Q: The target is an SRPBCC family protein from Bacteroidaceae.

Its sequence is: MSAINGKIIERIVYIPANTAFESFSKFLKLKKYSIGESNTTTGHLVFKTSLGGFRYILYNGNYIFSCDIISFDENRTRIKLQGVFSCDAEINLFESLFNSSAKLGEKIIREFANYCEKK

The starting minibinder is: SELEAAKAGLAELEAQGENVTARALVDFNGEHADAFARLRRSKDPDLRRQAIEVTRTFSRLLEAAFDRSKRQ

Computed backbone of the complex, before any changes:
């Protein structure tokens, strides 16, 4: 599946929304991602991934995602991710070297769903 | 035009100063991402340059908003 920058990625997880918010926050911390805005009442959070290796050295940039953790019903939660690559470098020269935020978002959501199942 | 719409939207976000949120900036990117992709690949070098400049301004605003939210 071809992904484009800025695409919204959604998934249903089979846990209540307050548990999902807490679990997702813990999951992000285990991945060493930086959490910015975090509001349990609205279900909103923003986080920054880390780029490792030569991508960090070359681009000095990161993906930033906004996330909505929304009750679907009492036992199910919808998680929405939307991200963007942010860096100071001239992005045009190296754009073809990046994975889109959508591909990374799909990976993050899939890994979180697996994290929830192992609990 | 796509470029002028994006520049206007970014100027409105920039005018919010320290009140602009990282979420609002991510949403802005989602709204304009396809347009920026087209403009960055334009055969017109002036359009490519302008799209790059807008993207750099956006990135600085986004990083600043994210960093402010961490200091909450």
């Amino acid at each position: 599946m071809s992904a484009i920058n800025g695409k919204i990625i959604e998934r249903i997880v089979y846990i209540p929304a307050n548990t999902a918010f807490e679990s997702f926050s813990k999951f992000l911390k285990l991945k060493k991602y930086s959490i910015g805005e975090s509001n349990t009442t609205t279900g909103h959070l923003v986080f920054k991934t880390s780029l490792g290796g030569f991508r960090y050295i070359l681009y000095n940039g990161n993906y930033i995602f906004s996330c909505d953790i929304i009750s679907f019903d009492e036992n199910r939660t919808r998680i929405k991710l939307q991200g963007v690559f942010s860096c100071d470098a001239e992005i045009n020269l190296f754009e073809s070297l990046f994975n889109s935020s959508a591909k990374l978002g799909e990976k993050i959501i899939r890994e979180f769903a697996n994290y929830c199942e192992k609990k | 035009s796509e470029l002028e719409a994006a520049k206007a939207g970014l100027a409105e976000l920039e005018a919010q100063g320290e009140n602009v949120t990282a979420r609002a900036l991510v949403d802005f990117n989602g709204e304009h991402a396809d347009a920026f992709a087209r403009l960055r690949r334009s055969k017109d070098p002036d359009l490519r340059r302008q799209a790059i400049e807008v993207t750099r301004t956006f990135s600085r605003l986004l990083e600043a908003a994210f960093d402010r939210s961490k200091r909450q």

All structures and outcomes here come from computation, with nothing measured experimentally.

What does N29Y/E63I do in the first trial?

A: Computed binding stays about level. Tyr29, on binder helix 2, keeps the contact Asn29 has with target Val84 and adds target Asn5. On helix 3, Ile63 gives up Glu63's salt bridge to target Lys48 and hydrogen bond to target Ser86. A gain may offset a loss, and the starting design stays.

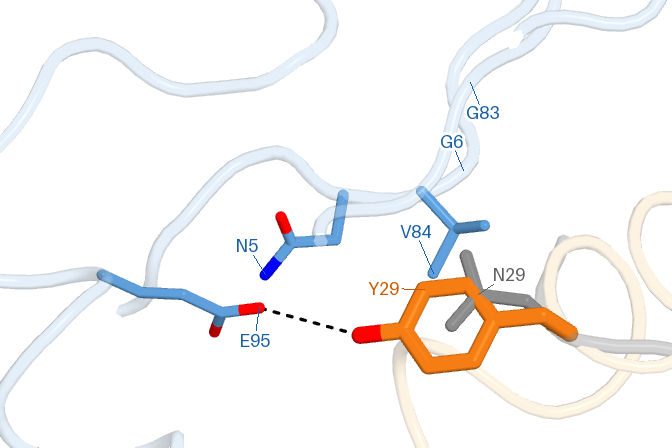
N29Y near target Asn5 and Val84, with the old side chain gray, the new one orange and target residues blue. Each close-up shows one of several predicted models, with close polar atoms joined by dashes; the description keeps to bonds found in a majority of the models.

Q: How does R23P/N29H fare?

A: It ranks far lower, with no reliable placement on the target. In the starting design, Arg23 on helix 2 rests against target His44 and forms a salt bridge with target Asp68. Proline has no charge and can distort a helix, making it the likelier culprit, though this trial cannot separate the mutations.

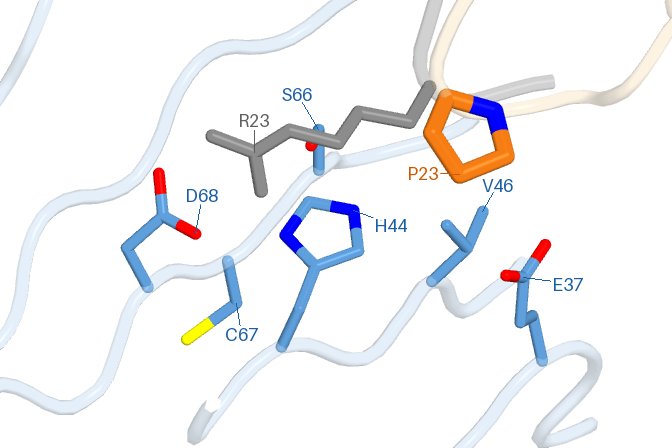
R23P beside target His44, Ser66 and Asp68.

Q: What about V26F?

A: It is predicted to diminish binding. Val26 on helix 2 sits against target Ser66 and Gln82. Phenylalanine spreads further across those strands, reaching Ile64 and Val84 among others, but binder Phe66 loses its own contact with target Ile64. The larger ring may crowd a useful neighbor.

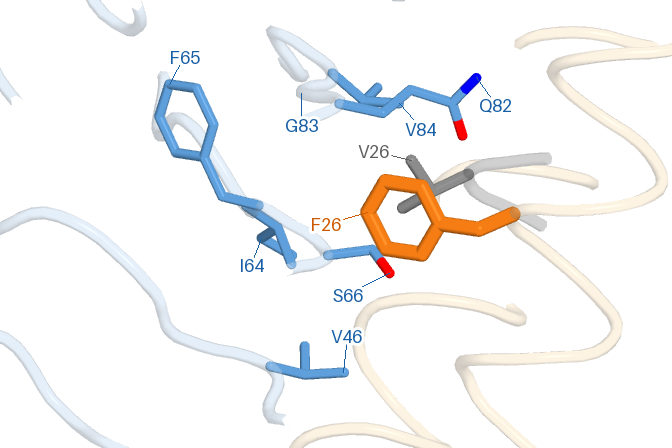
V26F among target Ile64, Ser66, Gln82 and Val84.

Q: And L62Y/F66Y?

A: The pair comes out far behind in the prediction, without a dependable bound structure. On helix 3, Leu62 originally meets target Ile64, while Phe66 lies across target Ser34 to Gly36, Val46 to Lys48 and Ile64. Extra bulk and hydroxyl groups may fit this patch poorly, but neither tyrosine can be singled out.

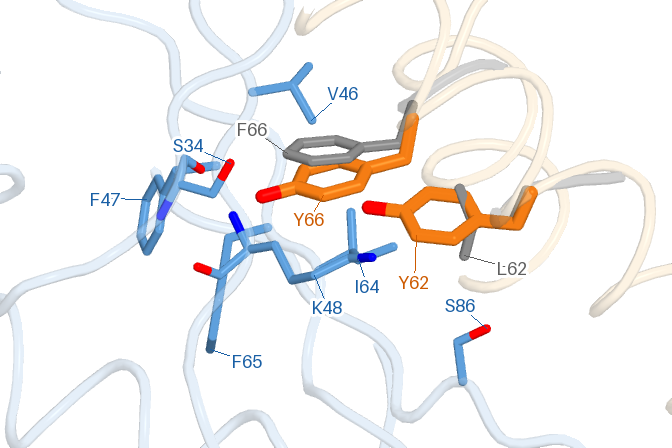
L62Y/F66Y laid onto the earlier design's pose, near target Val46, Lys48 and Ile64.

Q: What happens with S59E?

A: Computed binding goes down. Ser59 on helix 3 only grazes target Ser86 and Cys87, and glutamate is just as loosely placed by target Phe85 and Cys87. These faint contacts do not explain the decline.

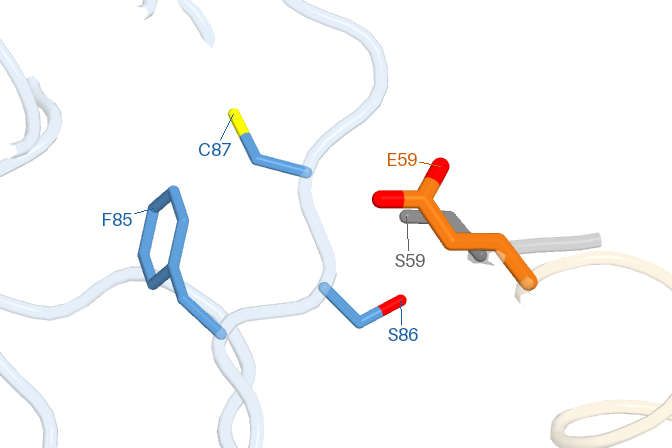
S59E next to target Phe85, Ser86 and Cys87.

Q: How does V26W compare?

A: It is predicted to be very harmful, and no convincing complex emerges. Since phenylalanine also falls behind at binder position 26, the space over target Ser66 and Gln82 seems to suit compact valine better than a large aromatic ring.

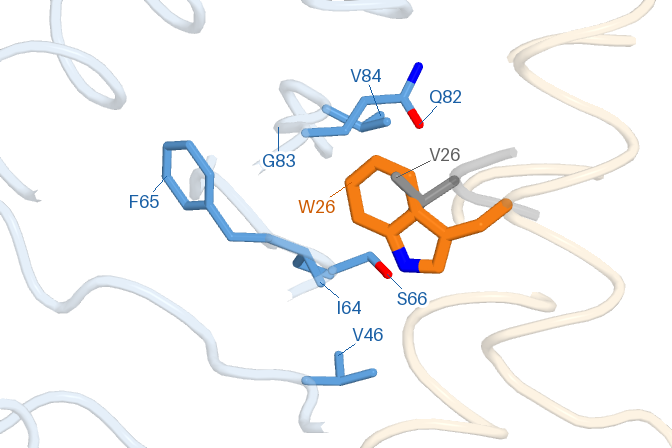
V26W with target Ile64, Ser66 and Gln82.

Q: What comes of R40Y/K70S?

A: The ranking is essentially unchanged, so neither mutation is kept. Arg40 on helix 2 brushes target Asn92 and Glu95, whereas tyrosine leans on target Leu93. Binder position 70 remains only lightly in touch with target Ile35 and Gly36. Binder Arg56 gains a salt bridge to target Glu90, with no net benefit.

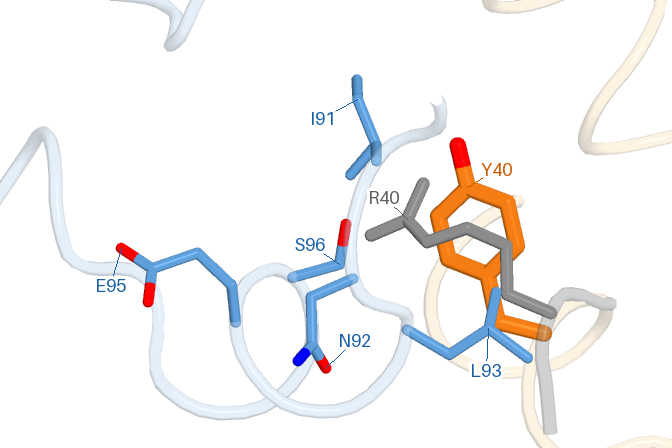
R40Y near target Asn92, Leu93 and Glu95.

Q: What does N29H/A33S do?

A: It comes out ahead in the prediction and becomes the best design so far. Binder His29 meets target Val84 as asparagine does, and binder position 33 trades a glancing contact with target Asn5 for one with Gly6. Binder Ile52 also picks up target Glu90. These modest changes leave the cause unclear, but His29 is tolerated here, which points further to proline in R23P/N29H.

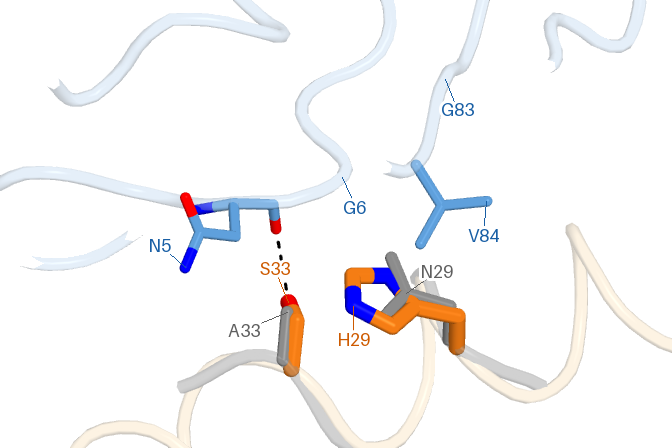
N29H/A33S beside target Asn5, Gly6 and Val84.

Q: And F36L/K70L on that background?

A: It ranks higher, and both mutations carry forward. Neither phenylalanine nor leucine at binder position 36 has a lasting target contact, and Leu70 skims target Ser34 to Gly36 much as lysine does. Binder Ile52 loses target Glu90, and binder Ser69 loses its hydrogen bond to the backbone of target Glu37. The contacts do not account for the gain.

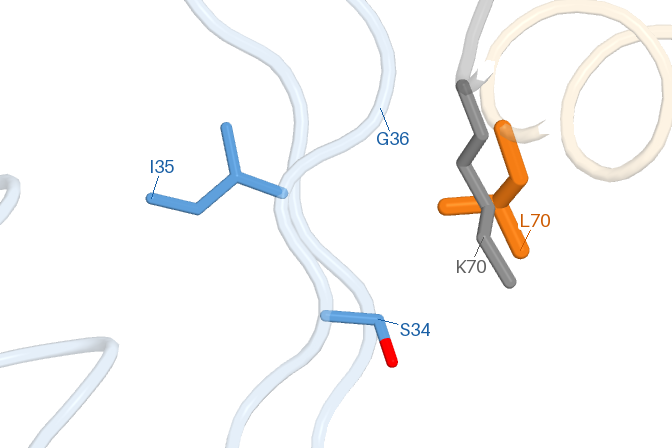
K70L alongside target Ser34, Ile35 and Gly36.

Q: What is the effect of F66I?

A: Computed binding drops sharply, and the binder's position becomes uncertain. Its Phe66 ring covers target Gly36, Val46, Phe47, Lys48 and their neighbors. Isoleucine is also hydrophobic, but shorter and branched, so the broad, flat shape of the ring probably matters.

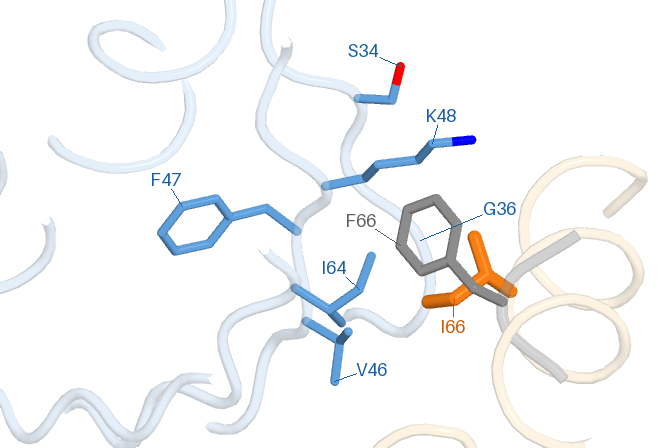
F66I amid target Gly36, Val46, Phe47 and Lys48.

Q: How about R40V?

A: It is predicted to boost binding and joins the best design so far. Where Arg40 just reaches target Glu95, valine nestles against target Phe94, Leu97 and Phe98. A small nonpolar side chain plausibly lets this hydrophobic patch settle against helix 2. In keeping with that, binder Leu36 now meets target Leu97, and binder His29 hydrogen bonds to the backbone of target Ser96. Further away, binder Thr21 gains contact with target Glu37.

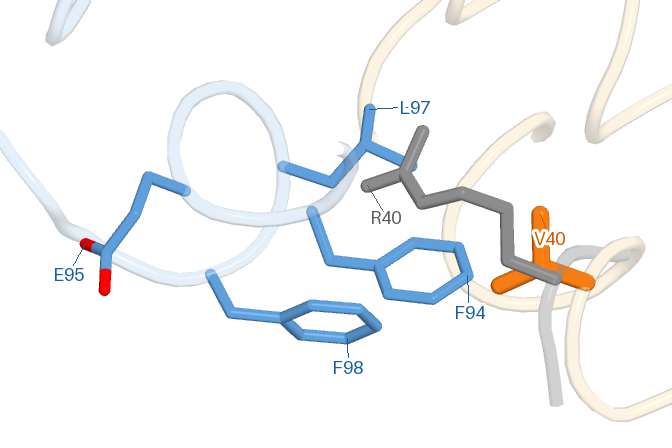
R40V with target Phe94, Glu95, Leu97 and Phe98.

Q: What does E2Y/V40R give?

A: It ranks lower than the best design so far. Position 2 on helix 1 has no stable target contact with either residue. Arg40 forms a salt bridge with target Glu95, but valine's hydrophobic contacts disappear, as do the links from binder His29, Leu36 and Ala37 to target Ser96, Leu97 and Phe98, respectively. Charge pairing seems a poor substitute, even with binder Arg56 now bridging to target Glu90.

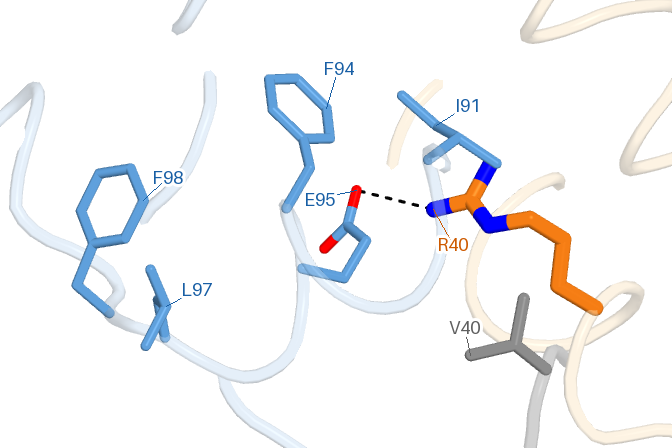
V40R near target Phe94, Glu95 and Phe98.

Q: And V40R/F58H?

A: This pair comes out behind in the prediction. Arg40 finds no lasting partner, and helix 2 again loses contacts with target Leu97 and Phe98. On helix 3, His58 hardly reaches target Val84, which Phe58 presses against, and the binder shifts. Losing Val40 probably contributes, while the histidine's share is unknown.

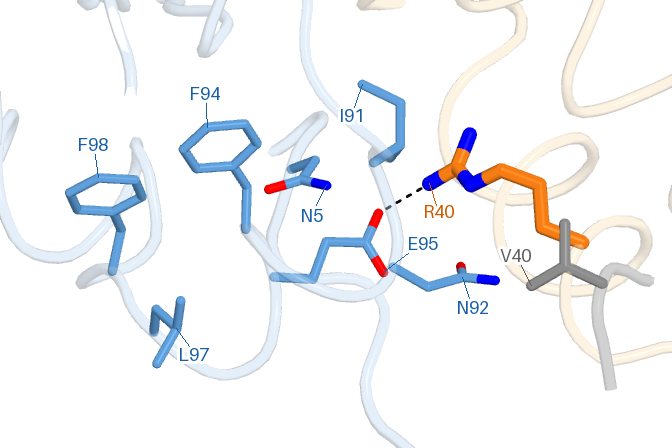
V40R with target Asn92, Phe94, Leu97 and Phe98.

Q: What does R23P do alone?

A: It is predicted to diminish binding greatly, leaving no trustworthy bound arrangement. In the best design so far, Arg23 touches target His44, pairs with target Asp68, and hydrogen bonds to target Ser66 and, through its backbone, to target Glu37. Proline lacks both the long charged side chain and a backbone NH, and either loss could matter.

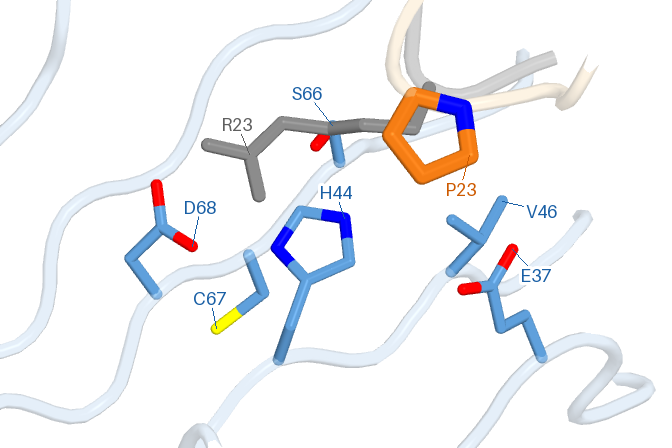
R23P near target Glu37, His44, Ser66 and Asp68.

Q: How does A37G/L70Q turn out?

A: Computed binding falls. Ala37 on helix 2 rests its methyl group on target Phe98, which glycine scarcely touches. Binder Leu36 loses target Leu97, and binder Val40 and Ile52 lose target Phe94. Gln70 skims the same target strand as leucine. Glycine may loosen the helix and its packing, although it is not tested alone.

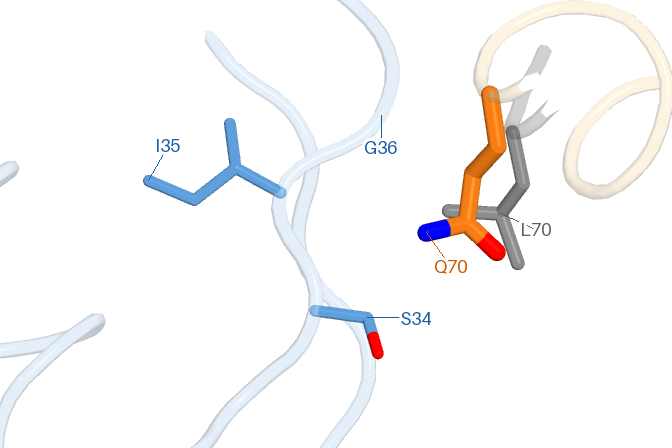
L70Q beside target Ser34, Ile35 and Gly36.

Q: What about A22T/H32Q?

A: It ranks much lower. Binder Ala22 hydrogen bonds through its backbone to target Glu37, whereas threonine lies against target Val46 instead. Binder position 32 has no persistent contact either way. Further along helix 2, His29 loses its hydrogen bond, and Leu36 and Val40 lose target Leu97 and Phe94. The branched threonine might nudge the helix, but Gln32 could also act indirectly.

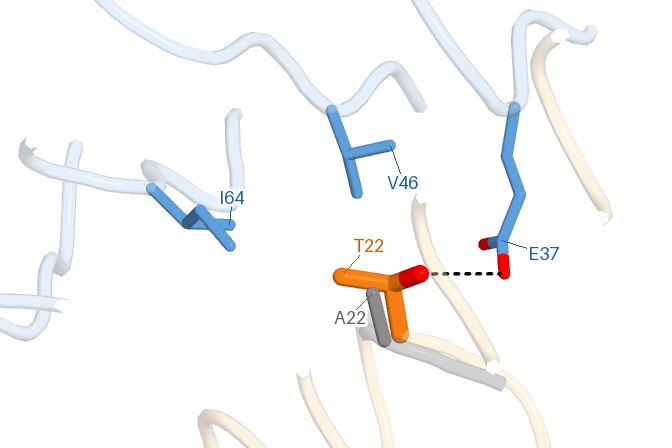
A22T with target Glu37, Val46 and Ile64.

Q: What happens with H29I/F66Y?

A: It comes out far behind in the prediction. Binder Ile29 keeps target Val84, but its side chain cannot hydrogen bond to target Ser96. Binder Tyr66 retains most of the ring's contacts and adds hydrogen bonds to target Ser34 and Lys48, yet binder Thr21, Leu36 and Val40 lose target Glu37, Leu97 and Phe98, respectively. Either mutation may be responsible, and the added hydrogen bonds do not rescue the pair.

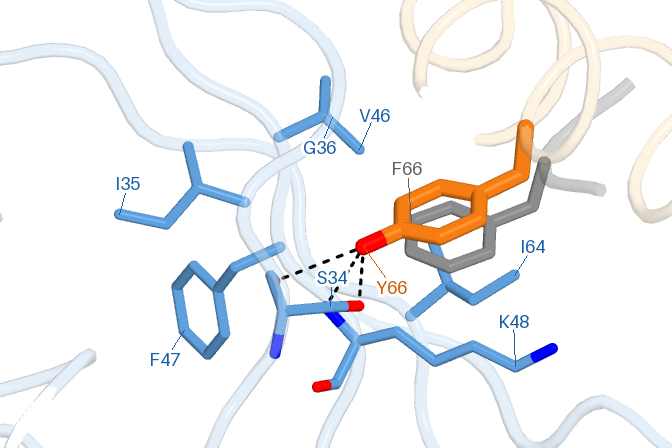
F66Y among target Ser34, Gly36, Val46 and Lys48.

Q: Which design is best overall?

A: The one carrying N29H/A33S/F36L/R40V/K70L, which ranks far above the start and has a confidently predicted interface.

Its sequence is: SELEAAKAGLAELEAQGENVTARALVDFHGEHSDALARLVRSKDPDLRRQAIEVTRTFSRLLEAAFDRSLRQ

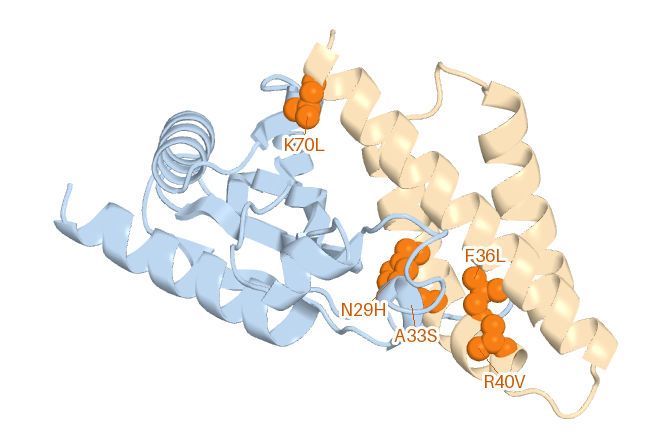
The whole final complex, with the target pale blue, the binder pale orange and side chains that differ from the start as orange spheres.

Q: What does this target want from a binder?

A: Against the target's strands, the predictions favor a flat, nonpolar phenylalanine at binder position 66, a compact valine at 26, and arginine at 23 facing target Asp68. Against target Phe94, Leu97 and Phe98, they favor a small hydrophobic residue, valine, at 40, with binder Leu36 and Ala37 alongside.

The favored binder also has small Ala22, hydrogen-bonding His29, hydrophobic Phe58 and Leu62, and acidic Glu63 opposite target Lys48, though these positions change only in paired mutations.

The predictions disfavor proline at binder position 23, large aromatics at 26, arginine at 40, glutamate at 59 and isoleucine at 66. Tyrosine at 66 also calls for caution, since both pairs containing it rank far lower.